# Side-chain substitutions in a minibinder against a Flavobacterium DinB superfamily protein

The starting design is an 89-residue minibinder that rests two helices against a DinB superfamily protein from Flavobacterium. All structures and changes in binding described here are computed, not measured in the laboratory.

Target sequence: MTFQAPATTDQLLHEAESIQLYGKLLEQINKDFNLANEPVDFHPSTSPEELKIQLHEKIYRLLQHRYAELLNLLYIIDVPEDNLKQLDGADTAVLAEQIAYLVLRREWMKVWFRAHY

Starting design: MPQRKRYALRLIEVFAGQAAEKLQKVRERIAAGEYEAAAADLERARTAMRAVQMRYEAAKELFTEEERRRIRGTLRRLTRAYDELEAQL

Predicted structure:
């Protein structure tokens, strides 16, 4: 099996649930955000919609008020540099949504590879 | 560290583009005679430009002098565009 990046956050979260890896995704996110000193500490019962909203809000606050810490978070998560070429958000809210997707995509890739290899 | 620098450079490019788009909207509103809306959009552009400056200052130690000159040049161009539009209001 080869990893194929889902095109949207909703598709990503749906896939994670469908193969029973959503809990592992939450764990990976919590781990990496804690390593970056930006804990989010999602509860295991956090719904995909709650995750989507709260992650977007977290990235928005970092982008708006704590830019250096956002850069460190992206580095700790190891978001591929080429993915940043996709960023074109017209305002902070849209840009934060785009960055949140890139963060989720990388976290999901880590979980997927750990489960399949 | 090169990865953090490349993140910072790409994001500053995006922020500067957001400011430039807001300035372009001001030009369009002035051309349409919509001066009160243009003044409001000019304030939004100024806020966006200040945010670019603040983000540059927060990350500038990651950049080479050549990269700093390039970013400062972009900021100067935005400031000139802002000043020209302000003078028309």
């Amino acid at each position: 099996m080869t990893f194929q990046a889902p095109a949207t956050t909703d598709q990503l979260l749906h896939e994670a649930e469908s193969i029973q890896l959503y809990g592992k995704l939450l764990e990976q996110i919590n781990k990496d955000f804690n390593l970056a000193n930006e804990p989010v500490d999602f509860h295991p019962s956090t719904s995909p919609e709650e995750l989507k909203i709260q992650l977007h809000e977290k990235i928005y606050r970092l982008l708006q008020h704590r830019y250096a810490e956002l850069l460190n978070l992206l580095y700790i998560i190891d978001v591929p540099e080429d993915n940043l070429k996709q960023l074109d958000g017209a305002d902070t809210a849209v840009l934060a949504e785009q960055i949140a997707y890139l963060v989720l995509r990388r976290e999901w890739m880590k979980v997927w590879f750990r489960a399949h290899y | 560290m090169p990865q953090r620098k490349r993140y910072a450079l790409r994001l500053i490019e995006v922020f500067a583009g957001q400011a430039a788009e807001k300035l372009q909207k001001v030009r369009e509103r002035i051309a349409a005679g919509e001066y009160e809306a243009a003044a409001a959009d000019l304030e939004r552009a100024r806020t966006a430009m200040r945010a670019v400056q603040m983000r540059y200052e927060a990350a500038k130690e990651l950049f080479t002098e050549e990269e700093r000159r390039r970013i400062r040049g972009t900021l100067r161009r935005l400031t000139r565009a802002y000043d020209e539009l302000e003078a028309q209001l």

Helix 1 supplies most of the interface. Its Arg6 forms a salt bridge with target Glu81, while Tyr7, Ala8, Leu11, Val14 and Phe15 cover a largely hydrophobic surface that includes target Tyr67, Leu71, Tyr75, Leu84 and Leu95. Binder Arg10 and Gln18 hydrogen-bond to the target backbone in and beside the loop from Leu87 to Asp91. From helix 2, Arg55 and Ala59 lie against target Tyr67.

Each variant carries one mutation and is compared with the parent sequence, meaning the best design up to that point.

## A51H

Given A51H, predicted binding drops. Ala51, on binder helix 2, has no consistent partner, whereas histidine reaches target Gly89 and hydrogen-bonds to the backbone of Ala90. The binder shifts, gaining a salt bridge from Arg10 to target Asp82 but losing hydrogen bonds from Gln3 and Tyr7 to target Asp78 and Leu74. The new loop contact may not repay this displacement.

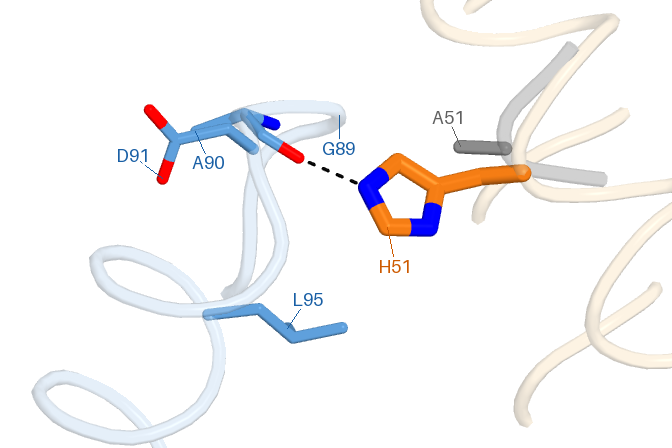
A51H beside target Gly89 and Ala90, with the old binder laid onto the new pose, the old side chain gray, the new one orange and target residues blue. The close-ups each come from a single predicted structure, whose polar contacts are dashed; the text goes by what most predictions agree on, which may be fewer bonds.

## A8I

Between A8I and the parent sequence, the predicted advantage lies heavily with the parent. Binder Ala8 sits against target Leu71, close enough for its backbone to hydrogen-bond to Tyr67. With isoleucine, the binder cannot be placed reliably, suggesting that this close approach leaves no room for a branched side chain.

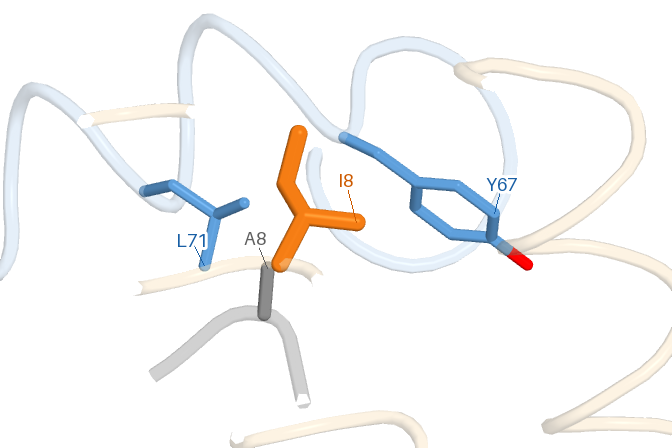
A8I with target Tyr67 and Leu71.

## R10G

Owing to R10G, the modelled complex weakens greatly. Binder Arg10 lies along target Leu84 and hydrogen-bonds to the backbone of Leu84 and Leu87, while glycine only grazes Lys85. Binder Val14 and Gln18 also lose packing against target Leu95 and Ala90. Glycine probably both removes an anchor and makes helix 1 less stable.

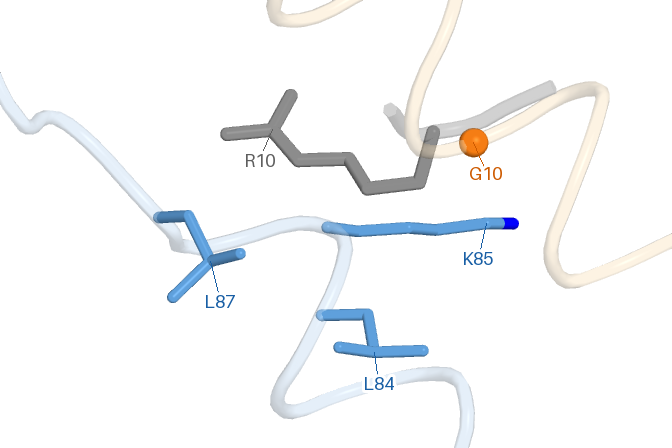
R10G with target Leu84, Lys85 and Leu87.

## R6H

Predicted affinity following R6H turns out essentially unchanged. Histidine keeps the packing against target Glu81 but gives up the salt bridge, and binder Met1 comes to rest on target Tyr75. The charge pair near the start of helix 1 thus seems dispensable. With no clear gain, Arg6 stays.

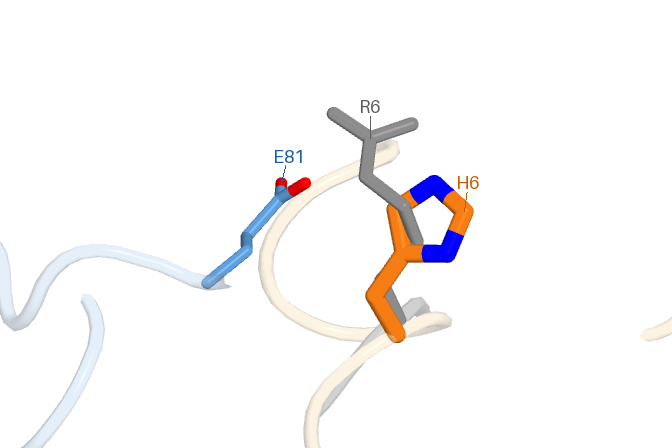
R6H with target Glu81.

## R4E

R4E is expected to render the binder far less potent at binding the target. Binder Arg4 only brushes target Leu71, Asn72 and Tyr75, and the glutamate variant finds no dependable binding arrangement. Such light contacts do not explain so large an effect, although a carboxylate may be poorly tolerated beside this mostly nonpolar patch.

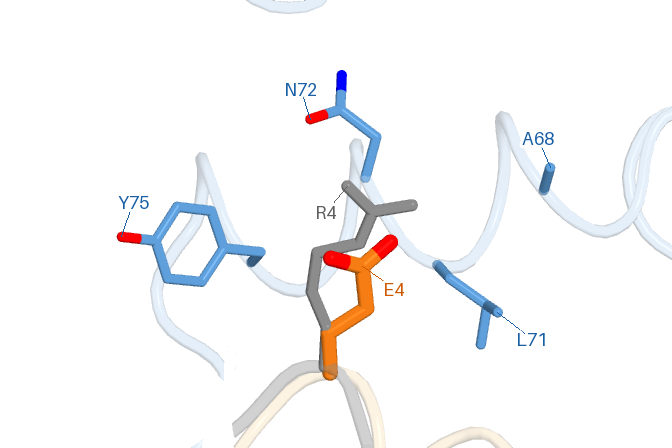
R4E with target Leu71, Asn72 and Tyr75.

## L11W

The binder is changed by L11W, and severe impairment of predicted binding follows. Leu11, in the middle of the binding face of helix 1, rests on target Tyr67. Tryptophan leaves the geometry of the complex uncertain. Its indole is probably too large for the space, even though the surroundings are hydrophobic.

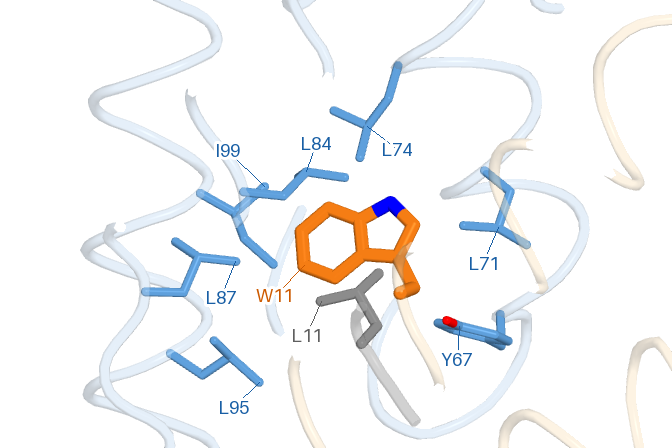
L11W among target Tyr67, Leu71, Leu74, Leu84, Leu87 and Leu95.

## V14M

With V14M, computed binding falls sharply. Binder Val14 fits against target Leu87 and Leu95, but no convincing complex emerges with methionine. Both side chains are nonpolar, so the likely difficulty is the greater length of methionine at a site suited to a compact residue.

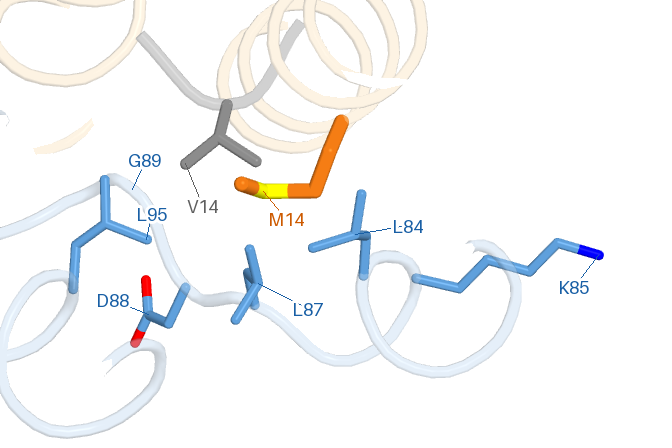
V14M with target Leu84, Leu87 and Leu95.

## Q18F

Set against Q18F, the parent sequence holds a large predicted advantage. Binder Gln18 hydrogen-bonds to the backbone of target Gly89 and lies against Ala90 and Asp91. The phenylalanine variant has no well-defined placement, plausibly because the ring adds bulk and offers the loop backbone no polar partner.

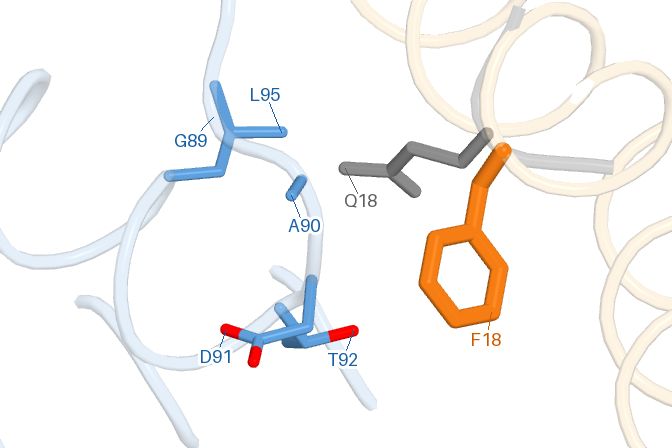
Q18F, with the variant laid onto the earlier design's pose, near target Gly89, Ala90 and Asp91.

## A58F

A58F weakens the modelled complex. Ala58 on helix 2 scarcely reaches target Tyr67 and Ala68, and phenylalanine engages both. However, binder Phe15 loses target Tyr67, and binder Gln3 and Tyr7 lose their packing on target Glu81. The added ring appears to make its contacts at the expense of helix 1.

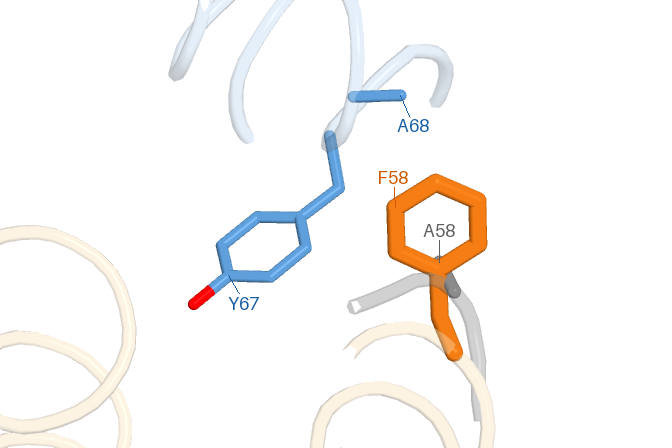
A58F with target Tyr67 and Ala68.

## K22V

Affinity following K22V is predicted to be lower. Binder Lys22 makes only glancing contact with target Ala90, and valine makes no lasting contact at all. This small difference hardly explains the result, though the weaker helix preference of valine could contribute.

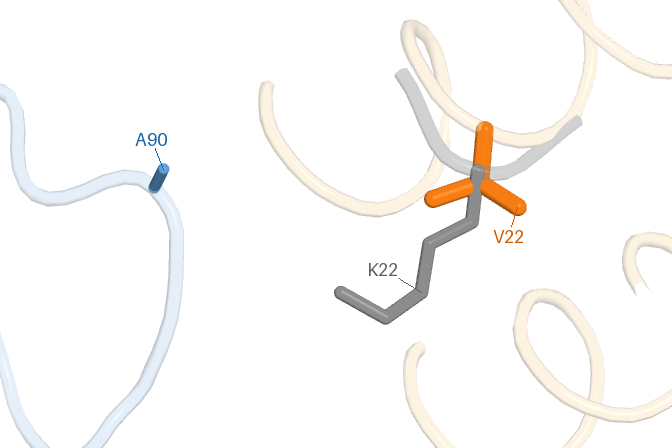
K22V with target Ala90.

## R55I

R55I is predicted to make the binder far more potent at binding the target. Arg55 on helix 2 hydrogen-bonds to the backbone of target Leu63 and leans on Tyr67, and isoleucine keeps only the tyrosine contact. Binder Met54 now settles against target His65 and Tyr67, and Met1 against target Tyr75.

A compact hydrocarbon probably suits the Tyr67 ring without the cost of partly burying a charge. The gain comes despite lost contacts on helix 1, including the hydrogen bond from the Ala8 backbone to target Tyr67. R55I is carried forward into the parent sequence.

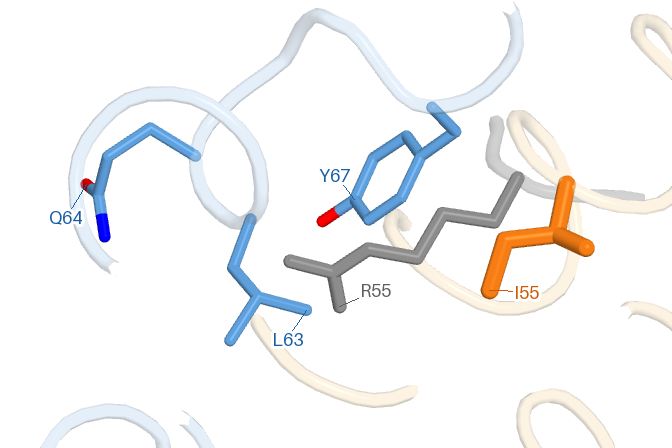
R55I with target Leu63, Gln64 and Tyr67.

## M54Y

When M54Y is added to the new parent, predicted binding is impaired. Binder Met54 spans target His65 and Tyr67, whereas tyrosine retains only Tyr67. A flexible chain may follow this surface better than a rigid ring, and Met54 is kept.

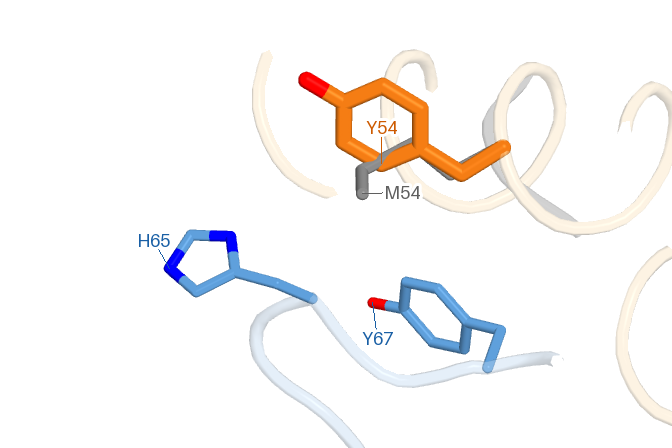
M54Y with target His65 and Tyr67.

## R4I

Given R4I, predicted binding rises. In this parent, binder Arg4 lies against target Leu71, and isoleucine covers both Leu71 and Tyr75. Binder Gln3 and Tyr7 regain their packing on target Tyr75 and Glu81, and Arg10 hydrogen-bonds to the backbone of target Lys85. Together with R4E, this suggests that the patch prefers a nonpolar side chain to either charge. R4I joins R55I in the parent sequence.

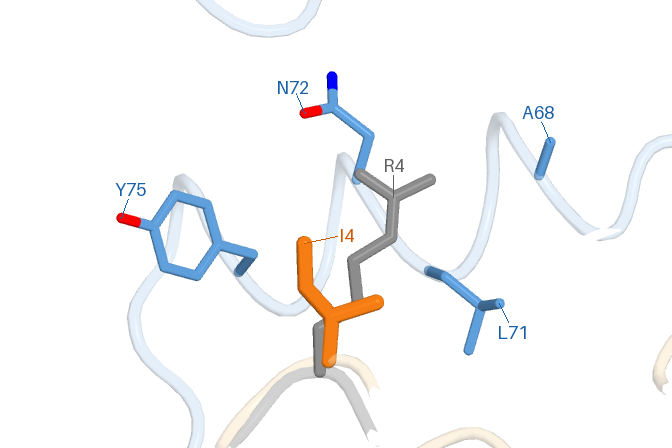
R4I with target Leu71, Asn72 and Tyr75.

## I4M

I4M and the parent sequence roughly tie in computed binding. Methionine covers the same target residues, Leu71 and Tyr75, although binder Gln3 loses contact with the latter. Hydrophobic character seems to matter more here than exact shape. Ile4 is retained.

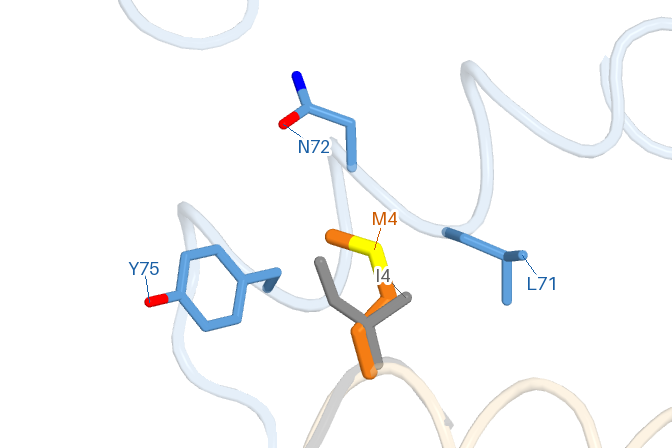
I4M with target Leu71, Asn72 and Tyr75.

## F15N

As a result of F15N, the modelled complex weakens markedly. Binder Phe15 bridges target Leu63, Tyr67 and Leu95, while asparagine only skims the last two. A small polar amide presumably leaves this hydrophobic cluster poorly covered.

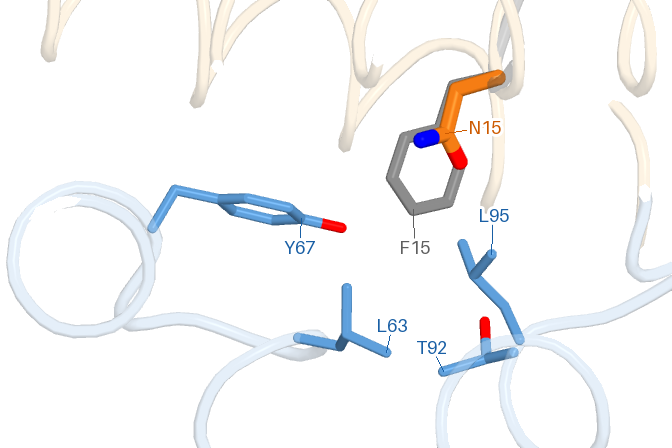
F15N with target Leu63, Tyr67 and Leu95.

## Y7L

Predicted affinity following Y7L turns out higher. Binder Tyr7 hydrogen-bonds to the backbone of target Leu74 and Val79. Leucine gives up those bonds and the packing on Val79, but still lies against Leu74, Tyr75, Glu81 and Leu84. The binder shifts, and Arg10 forms salt bridges with target Glu81 and Asp82, though it also nears the like charge of Lys85.

Binder Gln3 loses its contacts with target Val79 and Glu81, and Ile4 leaves target Leu71. The smaller side chain may nevertheless let helix 1 seat more favorably overall. Y7L is carried forward with R4I and R55I.

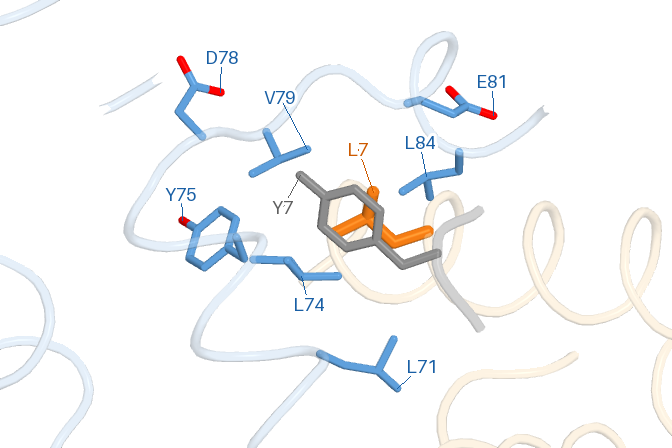
Y7L with target Leu74, Tyr75, Val79, Glu81 and Leu84.

## R10T

R10T is expected to leave the binder about equally potent at binding the target. Threonine replaces the salt bridges and the contact with target Leu84 with a hydrogen bond to Glu81, against which it still packs. Relief of the repulsion from target Lys85 may offset the losses. Arginine is thus replaceable in this pose, although glycine fares badly in the starting design. Arg10 stays.

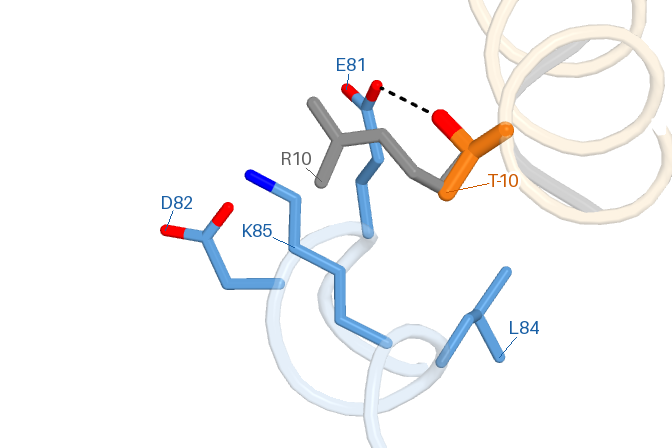
R10T with target Glu81, Asp82, Leu84 and Lys85.

## Q18S

The binder is changed by Q18S, and predicted binding suffers greatly. Binder Gln18 now hydrogen-bonds to the backbone of both target Leu87 and Gly89, whereas serine reaches only Gly89. Binder Val14 trades target Lys85 for Leu87 and Met54 regains target His65, but Phe15 and Thr47 lose target Leu87 and Ala90. Taken with Q18F, this suggests that the loop requires both polarity and reach.

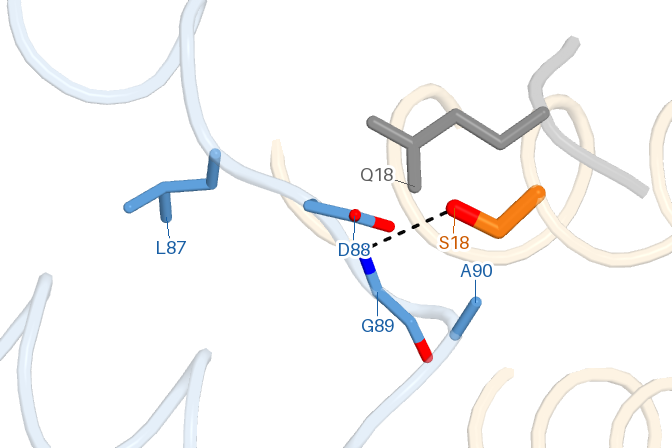
Q18S with target Leu87, Asp88, Gly89 and Ala90.

## The resulting design and the target's preferences

The best design combines R4I, Y7L and R55I. It has a confidently modelled interface and is predicted to bind far better than the starting design.

Final design: MPQIKRLALRLIEVFAGQAAEKLQKVRERIAAGEYEAAAADLERARTAMRAVQMIYEAAKELFTEEERRRIRGTLRRLTRAYDELEAQL

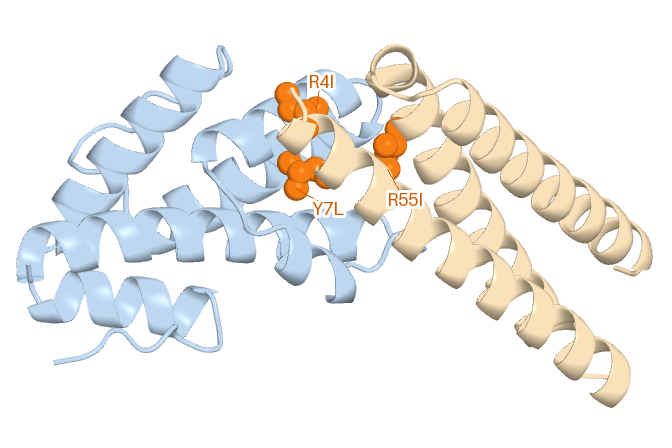
The whole final complex, with the target pale blue, the binder pale orange and the side chains that differ from the start as orange spheres.

The predictions favor a binder with a closely fitted hydrophobic face and a polar anchor on the target loop. On helix 1, this means isoleucine or methionine at position 4 near target Tyr75, leucine at 7 against target Leu74 and Leu84, and phenylalanine at 15 over target Leu95. Gln18 supplies the anchor to the backbone of target Leu87 and Gly89. On helix 2, Met54 and Ile55 are the preferred partners for target Tyr67. The salt bridges of binder positions 6 and 10 appear replaceable, by histidine and threonine contacts respectively.

The predictions disfavor larger side chains in place of binder Ala8, Leu11 and Val14, and rings at positions 51, 54 and 58. They also argue against glutamate at 4, glycine at 10, a small polar residue at 15, valine at 22, and either shortening Gln18 or making it aromatic.